# Nanobody variants against a Clostridium DUF1659 protein

The target is a DUF1659 domain-containing protein from Clostridium.

Target sequence: MAVTKSIETASLSIEVQSGTDKAGLPVYTKKTFSSVKTDAAAQNVYDVAEAIKGVMEAKTRDYFINESSSLVNA

Starting nanobody, numbered sequentially along the chain: EVQLLESGGGLVQPGGSLRLSCAASGFTSSFFFSSWVRQAPGKGPEWVSAIDDIGGDTDYADSVKGRFTISRDNSKNTLYLQMNSLRAEDTAVYYCRKISLRDYKPTYYRGQGTLVTVSS

Structure prediction before any mutation:
């Protein structure tokens, strides 16, 4: 029997500009959106991130998929 | 079809409060993300606040933190922005923007805006 990895949950994080520091450089904070489908294609999750950015009219930096997986030995 | 109608704007003195509403009509599915964006005369759009309808998390621009509160009432399909300690620089047209998903294909919605004027 082999140990397998099974994705249990996923979420999306977007780095959104929340202000500037004392030197005037942009400050980014992560905003995380729960309940991403574990079988969602990366392109579809990217399109969701772009949609959120567009609705916020925000300056953004990087997008992340965060995944949590279980280890199972059948 | 889905329509968004912003309301609650008006003239208010500095230090005053207003509560903006964004009512959705024609809605057949949940929104998953909602935000307030404002545009002052002669300036580009500035996002103000956002709420994740799935997780309930909120976020605010630094310029409004501690003064504005975003909330929602899903039983009424209504998004709110409680604005306290208003300042002249908060004068703008405030827009509600929302995303609905079907199979991770986003559909965008925007209202026509409501004017907030902070002046003595």
């Amino acid at each position: 029997m082999a140990v397998t990895k099974s994705i249990e949950t996923a979420s999306l994080s977007i780095e959104v500009q929340s202000g500037t520091d004392k030197a005037g450089l942009p400050v980014y904070t992560k905003k995380t959106f729960s309940s991403v489908k574990t079988d969602a294609a990366a392109q579809n999750v990217y399109d969701v991130a772009e949609a959120i950015k567009g609705v916020m009219e925000a300056k953004t930096r990087d997008y992340f998929i965060n995944e949590s997986s279980s280890l199972v030995n059948a | 079809e889905v329509q968004l109608l912003e309301s609650g704007g008006g003239l208010v003195q500095p230090g005053g409060s207003l509560r903006l509403s964004c009512a959705a009509s024609g809605f057949t599915s949940s929104f998953f993300f909602s935000s307030w964006v404002r545009q002052a005369p002669g300036k580009g759009p500035e996002w103000v606040s956002a709420i994740d309808d799935i997780g309930g998390d909120t976020d605010y621009a630094d310029s409004v933190k501690g003064r504005f509160t975003i909330s929602r009432d899903n039983s009424k399909n209504t998004l709110y922005l409680q604005m306290n300690s208003l300042r002249a620089e908060d004068t703008a047209v405030y827009y509600c923007r929302k995303i609905s998903l079907r199979d991770y294909k986003p559909t965008y919605y925007r209202g026509q805006g409501t004017l907030v004027t902070v002046s003595s």

Every structure and binding outcome here comes from prediction, and none has been measured.

## 1. F33E

Were the binder to carry F33E in CDR1, how would it fare relative to the template, meaning the best design so far?

Result: Likely worse, so the starting design remains the template. Binder F33 nestles among target F33, I52, V55 and M56, whereas the mutant cannot be placed with confidence. A charged glutamate is probably costly to bury among these hydrophobic side chains.

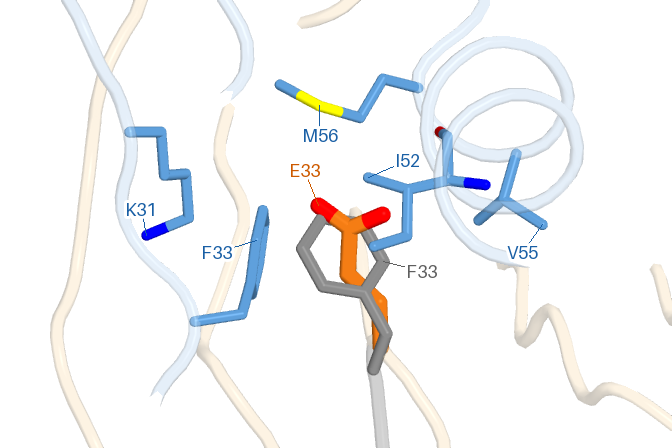
F33E laid onto the template's pose, with the old side chain gray, the new one orange, and target K31, F33, I52, V55 and M56 blue. The close-ups each come from a single predicted structure, whose polar contacts are dashed; a bond that most other predictions lack is treated as absent in the text.

## 2. F33E/I99L/Y104L

Does the binder bind the target better with F33E/I99L/Y104L?

Result: No, it is predicted to bind worse. In the template's CDR3, I99 rests on target A51, I52 and V55, while Y104 touches target V36, K37, A40, N44 and V48 and hydrogen-bonds to the K37 backbone. The mutant has no reliable pose. F33E alone could explain the decline, so the leucines cannot be judged.

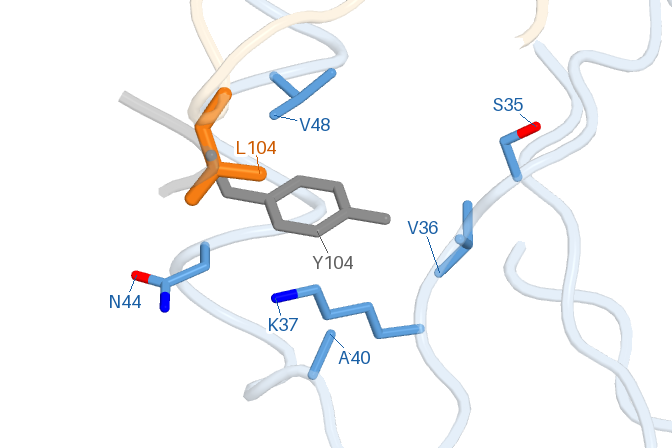
Y104L beside target V36, K37, A40, N44 and V48.

## 3. Y104W

Does the Y104W mutant enhance binding to the target?

Result: No, predicted binding is essentially unaltered. Tryptophan still meets target K37, A40, N44 and V48, but gives up V36 and the backbone hydrogen bond. That bond appears to be dispensable.

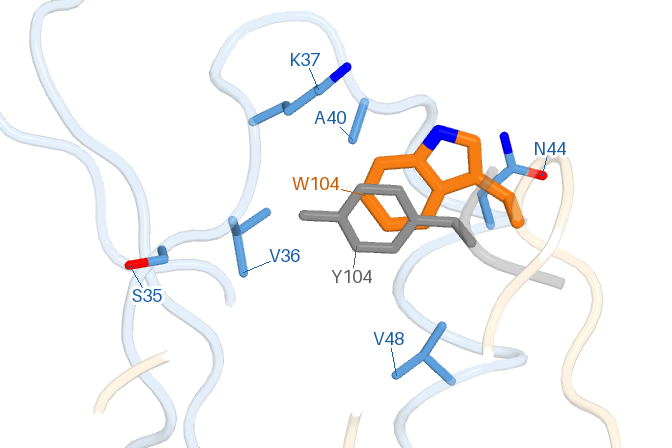
Y104W beside target V36, K37, A40, N44 and V48.

## 4. D52T

Does D52T in CDR2 improve binding, or is it a liability?

Result: Neither; it is predicted to be neutral. The binder's aspartate lies against F33 on a target strand, and threonine only grazes that ring. In this template, neither the contact nor the negative charge seems to contribute much.

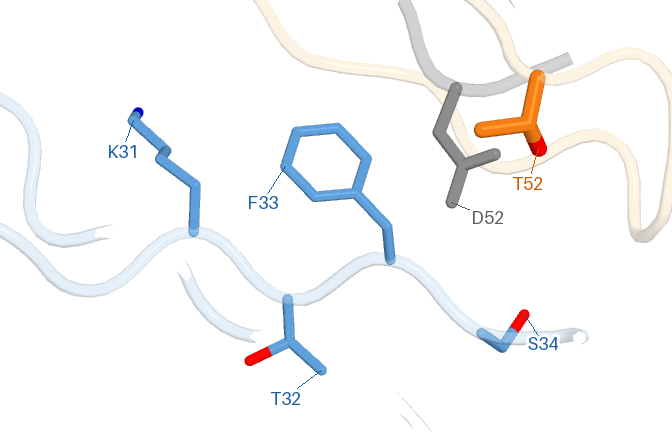
D52T near target K31, T32, F33 and S34.

## 5. Y104T

How would a binder carrying Y104T fare relative to the template?

Result: Likely on par. Threonine trades the tyrosine's broad contacts for a backbone hydrogen bond to target N44, and the pose shifts. Binder P106 gains target D47 and V48, while target E57 loses its contact with binder V37 and its salt bridge with binder R97. The gains and losses may offset each other.

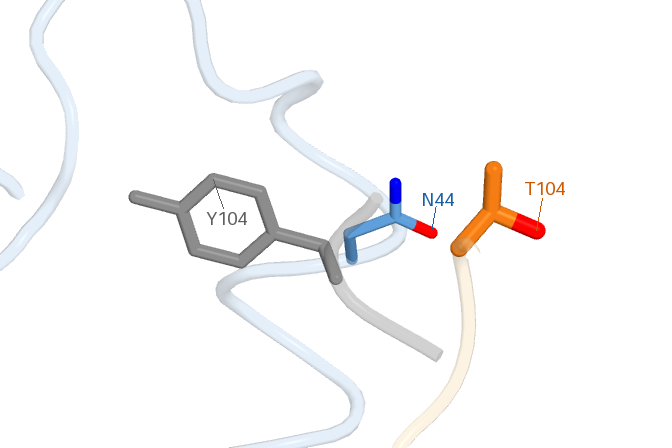
Y104T and target N44, with the old binder laid onto the new pose.

## 6. R97W

Does the binder bind better with R97W in CDR3?

Result: No, it is expected to bind about the same. The arginine leans on target V55 and forms a salt bridge with target E57, which uncharged tryptophan cannot do. The mutant's placement is uncertain, so contacts do not explain the tolerance.

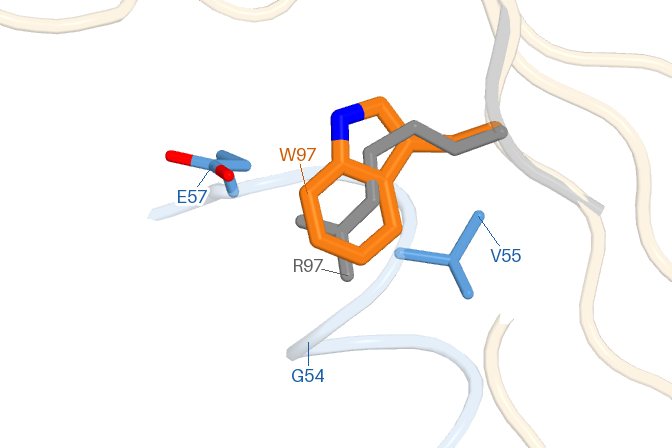
R97W laid onto the template's pose, near target G54, V55 and E57.

## 7. F33M/S35I/Y104L

Does the F33M/S35I/Y104L mutant enhance binding?

Result: No, computed binding stays about level. Binder M33 keeps target F33 and I52 but loses V55 and M56. Those two now meet binder I35, replacing a serine that hydrogen-bonds to the V55 backbone. Binder L104 retains only target N44. The isoleucine may cover hydrophobic surface that methionine leaves open.

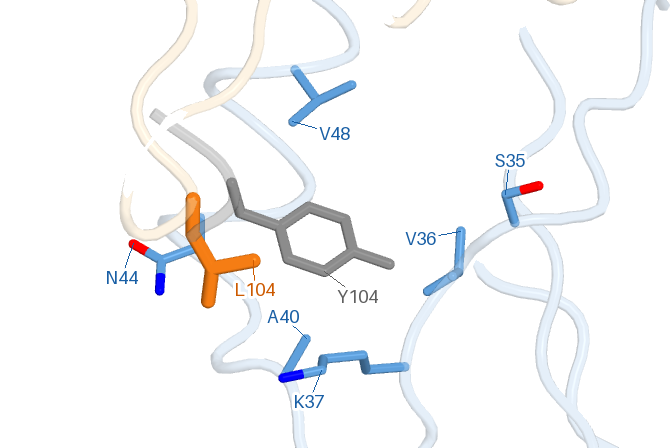
Y104L with target S35, V36, K37, A40, N44 and V48.

## 8. F33L/D59Y/R97M

Does F33L/D59Y/R97M improve binding, or is it a liability?

Result: Neither; the prediction is neutral. The changes affect the binder's ring in the hydrophobic patch, its CDR2 contact with target K31 and its salt bridge to target E57. No dependable pose shows what replaces them, though leucine plausibly preserves the greasy character of binder position 33.

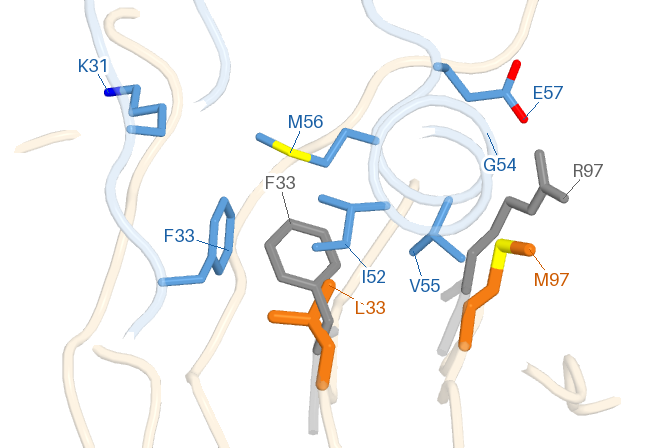
F33L/R97M among target K31, F33, I52, V55, M56 and E57.

## 9. F32I

Were the binder to carry F32I in CDR1, how would it compare with the template?

Result: Likely better, and this mutant becomes the template. Phenylalanine presses on target V48 and I52, whereas isoleucine merely brushes V48. Elsewhere, binder D52 gains a hydrogen bond to target S34, binder P106 reaches target D47, and binder L101 leaves target V48. The smaller side chain may let the neighboring loops settle more favorably, even though it touches less itself.

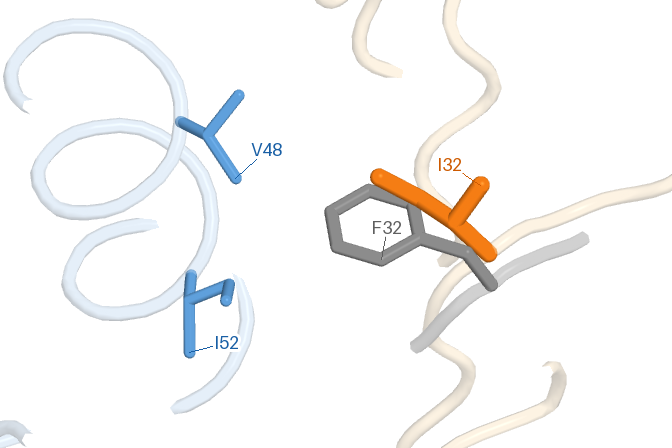
F32I beside target V48 and I52.

## 10. S35M/R97Y/I99Y

Does the binder bind better with S35M/R97Y/I99Y?

Result: No, it is predicted to bind far worse. All three original residues meet V55 on the target's helix, and the mutant finds no convincing pose. Crowding is a plausible cause. Since binder position 97 tolerates tryptophan in the earlier template, suspicion falls more on S35M and I99Y, although neither is isolated.

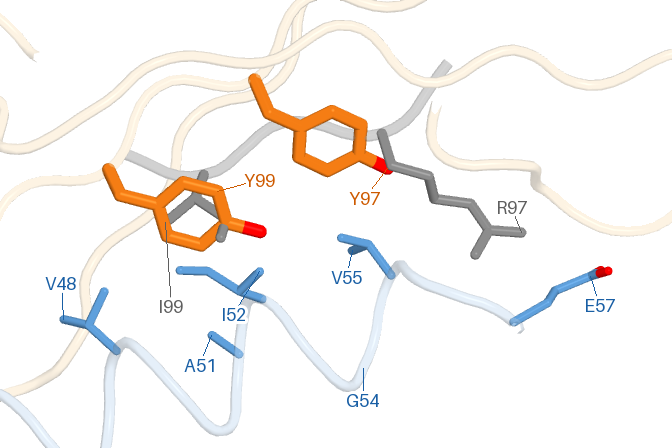
R97Y/I99Y near target A51, I52, V55 and E57.

## 11. Y108F

Does the CDR3 mutant Y108F enhance binding?

Result: No, modelled binding is about the same. Removing the hydroxyl removes a hydrogen bond to the backbone of target E50, while the ring stays against target A51 and V55. The bond may add little because water can satisfy the same groups.

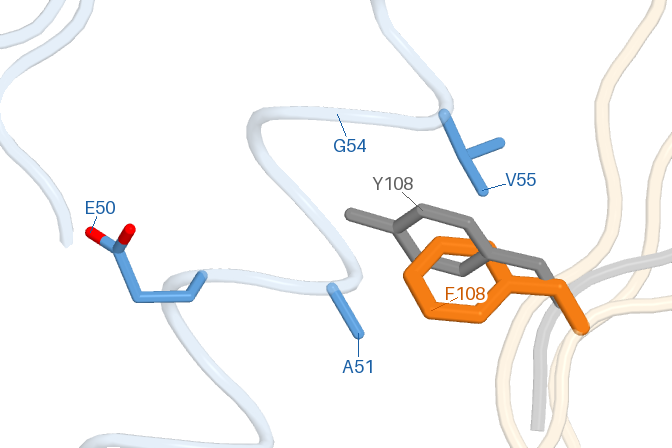
Y108F beside target E50, A51, G54 and V55.

## 12. F33E/I54D/P106L

Is F33E/I54D/P106L an improvement or a liability?

Result: It is a severe predicted liability. In the template, I54 of CDR2 covers target S34 and S35, and P106 of CDR3 sits on target D47, V48 and A51. The mutant cannot be reliably positioned. F33E is already unfavorable alone, and a second acid or the loss of proline's rigidity may add to the cost.

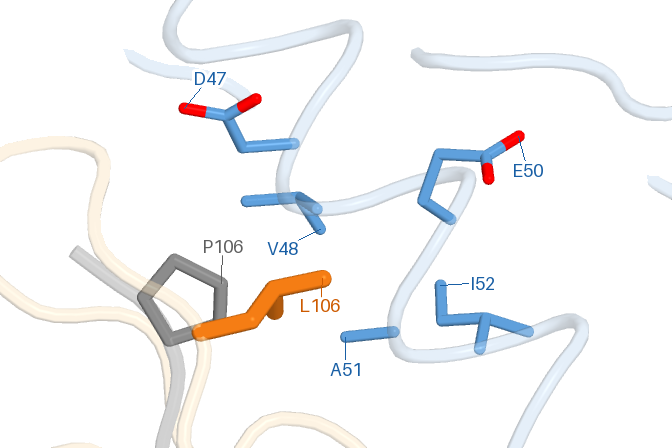
P106L laid onto the template's pose, near target D47, V48 and A51.

## 13. D52N

How would the binder fare against the target with D52N?

Result: Likely worse than the template. Binder D52 now hydrogen-bonds to both the backbone and side chain of target S34, and the mutant's pose is unresolved. Asparagine swaps an acceptor oxygen for a donor group, which may spoil that pairing. The neutral D52T result comes from a template lacking these bonds, which could explain the difference.

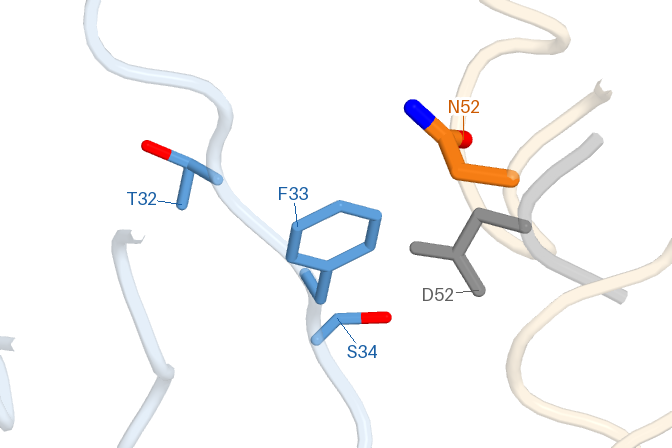
D52N near target T32, F33 and S34.

## 14. Y108R

Does the binder bind the target better with Y108R?

Result: Yes, it is predicted to bind better, and Y108R joins F32I in the template. Like tyrosine, arginine hydrogen-bonds to the backbone of target E50 and lies across target A51 and V55. The unchanged contacts do not explain the gain. Attraction to the acidic E50 is conceivable, but no salt bridge appears.

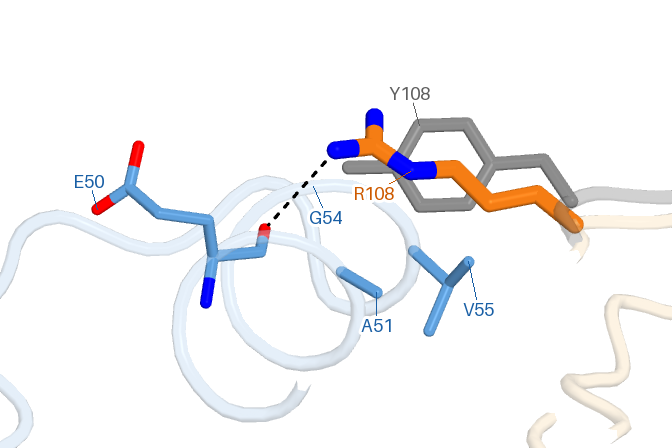
Y108R beside target E50, A51, G54 and V55.

## 15. D52E/Y104H/R108T

Does the D52E/Y104H/R108T mutant enhance binding?

Result: Yes, it enhances predicted binding, and all three changes enter the template. Binder E52 keeps the hydrogen bond to the target S34 backbone, loses the one to its side chain and adds contact with target F33. Binder H104 keeps target N44 but drops K37, A40 and a hydrogen bond to D39. Binder T108 holds target A51 and V55 without bonding to E50. Glutamate's longer reach may help, but no single change can take the credit.

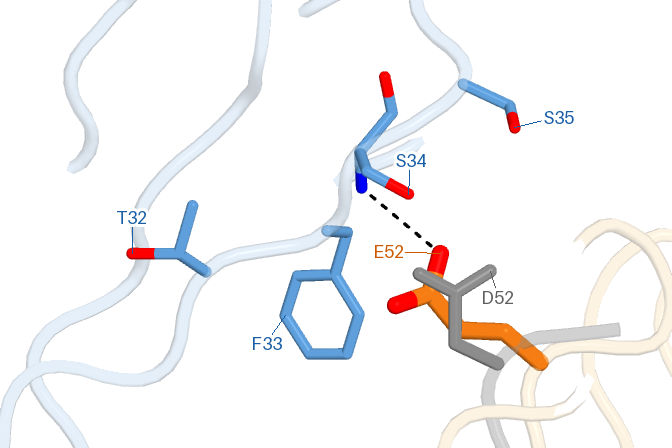
D52E near target T32, F33, S34 and S35.

## 16. F33E

Does F33E improve binding in this template, or is it a liability?

Result: It is a large liability in the prediction. Binder F33 still sits among target F33, I52, V55 and M56, and glutamate again leaves no trustworthy pose. The changes adopted elsewhere apparently do not relieve the need for a hydrophobic residue here.

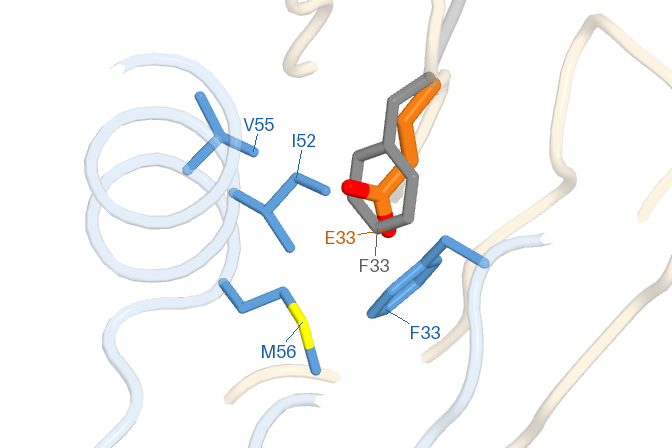
F33E laid onto the template's pose, among target F33, I52, V55 and M56.

## 17. S35W

Were the binder to carry S35W in CDR1, how would it fare?

Result: Likely far worse than the template. Serine only skims target V55 and M56, while tryptophan spreads over target F33, I52, V55 and M56. Binder F33 then loses target V55 and M56, and binder V37 loses M56 too. New contacts form between binder F33 and target S35, and between binder H104 and target A40. The bulky indole seems to displace side chains that fit the patch better.

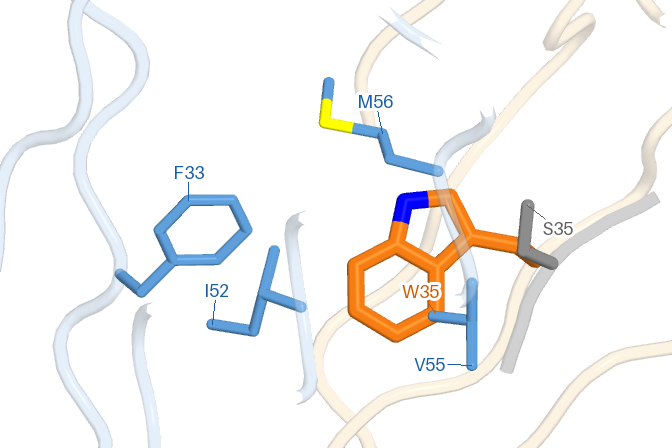
S35W among target F33, I52, V55 and M56.

## 18. D59T/I99Y/H104T

Does the binder bind better with D59T/I99Y/H104T?

Result: No, it is expected to bind far worse. The template has a salt bridge from D59 to target K31, I99 against target A51, I52 and V55, and H104 against target N44. No clear pose emerges for the mutant. I99Y also appears in mutant 10, hinting that tyrosine is too large here, though losing the salt bridge may matter as well.

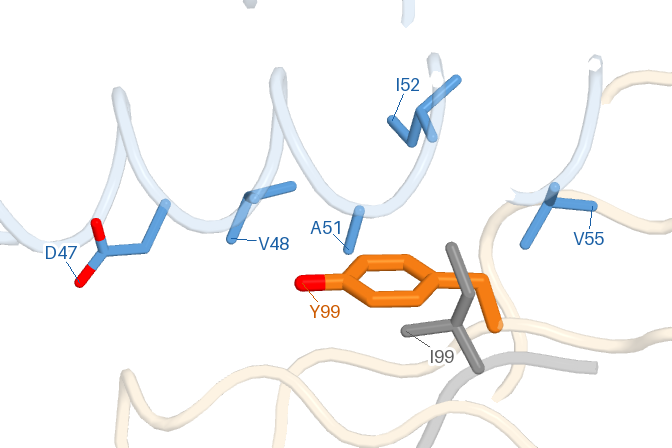
I99Y near target D47, V48, A51, I52 and V55.

## 19. R97V

Does the R97V mutant enhance binding?

Result: No, predicted binding is much the same, and the template keeps R97. Valine retains target V55 but loses the E57 salt bridge. Binder V37 also leaves target M56 and E57, and binder T108 leaves target A51. Meanwhile binder I32 and L101 reach target S35 and V48 respectively, and binder I54 gains a backbone hydrogen bond to target S34, which together may compensate.

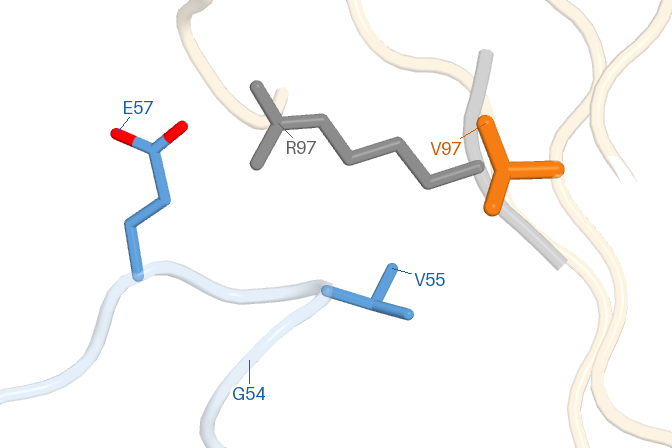
R97V beside target G54, V55 and E57.

## What the predictions favor

The best design is mutant 15, which differs from the start by F32I/D52E/Y104H/Y108T. It is predicted to bind far better than the start, with moderate confidence in its modelled interface.

Final sequence: EVQLLESGGGLVQPGGSLRLSCAASGFTSSFIFSSWVRQAPGKGPEWVSAIEDIGGDTDYADSVKGRFTISRDNSKNTLYLQMNSLRAEDTAVYYCRKISLRDHKPTTYRGQGTLVTVSS

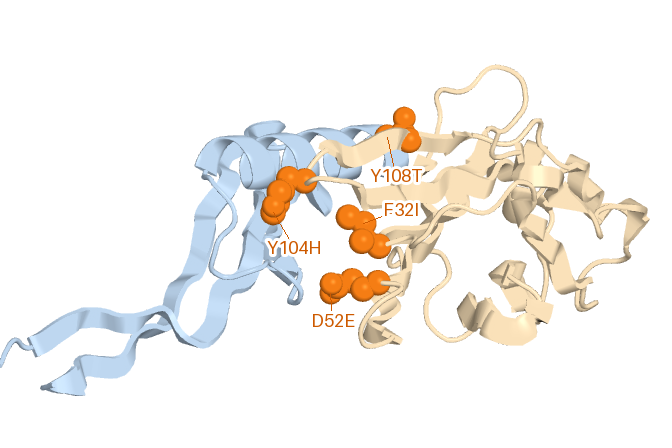
The whole final complex, with the target pale blue, the binder pale orange and side chains that differ from the start as orange spheres.

The predictions favor a hydrophobic core of well-matched size. Binder F33 and I99 together cover target F33, A51, I52, V55 and M56, flanked by binder P106 and framework residues V37 and W47. Methionine or leucine at binder position 33 is tolerated in combinations, and isoleucine is preferred to phenylalanine at position 32.

Around that core, the favored designs place an acidic residue at binder position 52, hydrogen-bonded to target S34. Binder position 108 needs no ring to reach target A51 and V55: arginine outperforms tyrosine, and threonine serves in the best combination. Binder positions 97 and 104 accept varied side chains. The final model has salt bridges from binder D59 to target K31 and from binder R97 and R110 to target E57, although the R97 bridge appears replaceable.

The predictions argue against glutamate at binder position 33, tryptophan at 35, and asparagine at 52 once that position bonds to target S34. Tyrosine at binder position 99 is also suspect, though it appears only alongside other changes.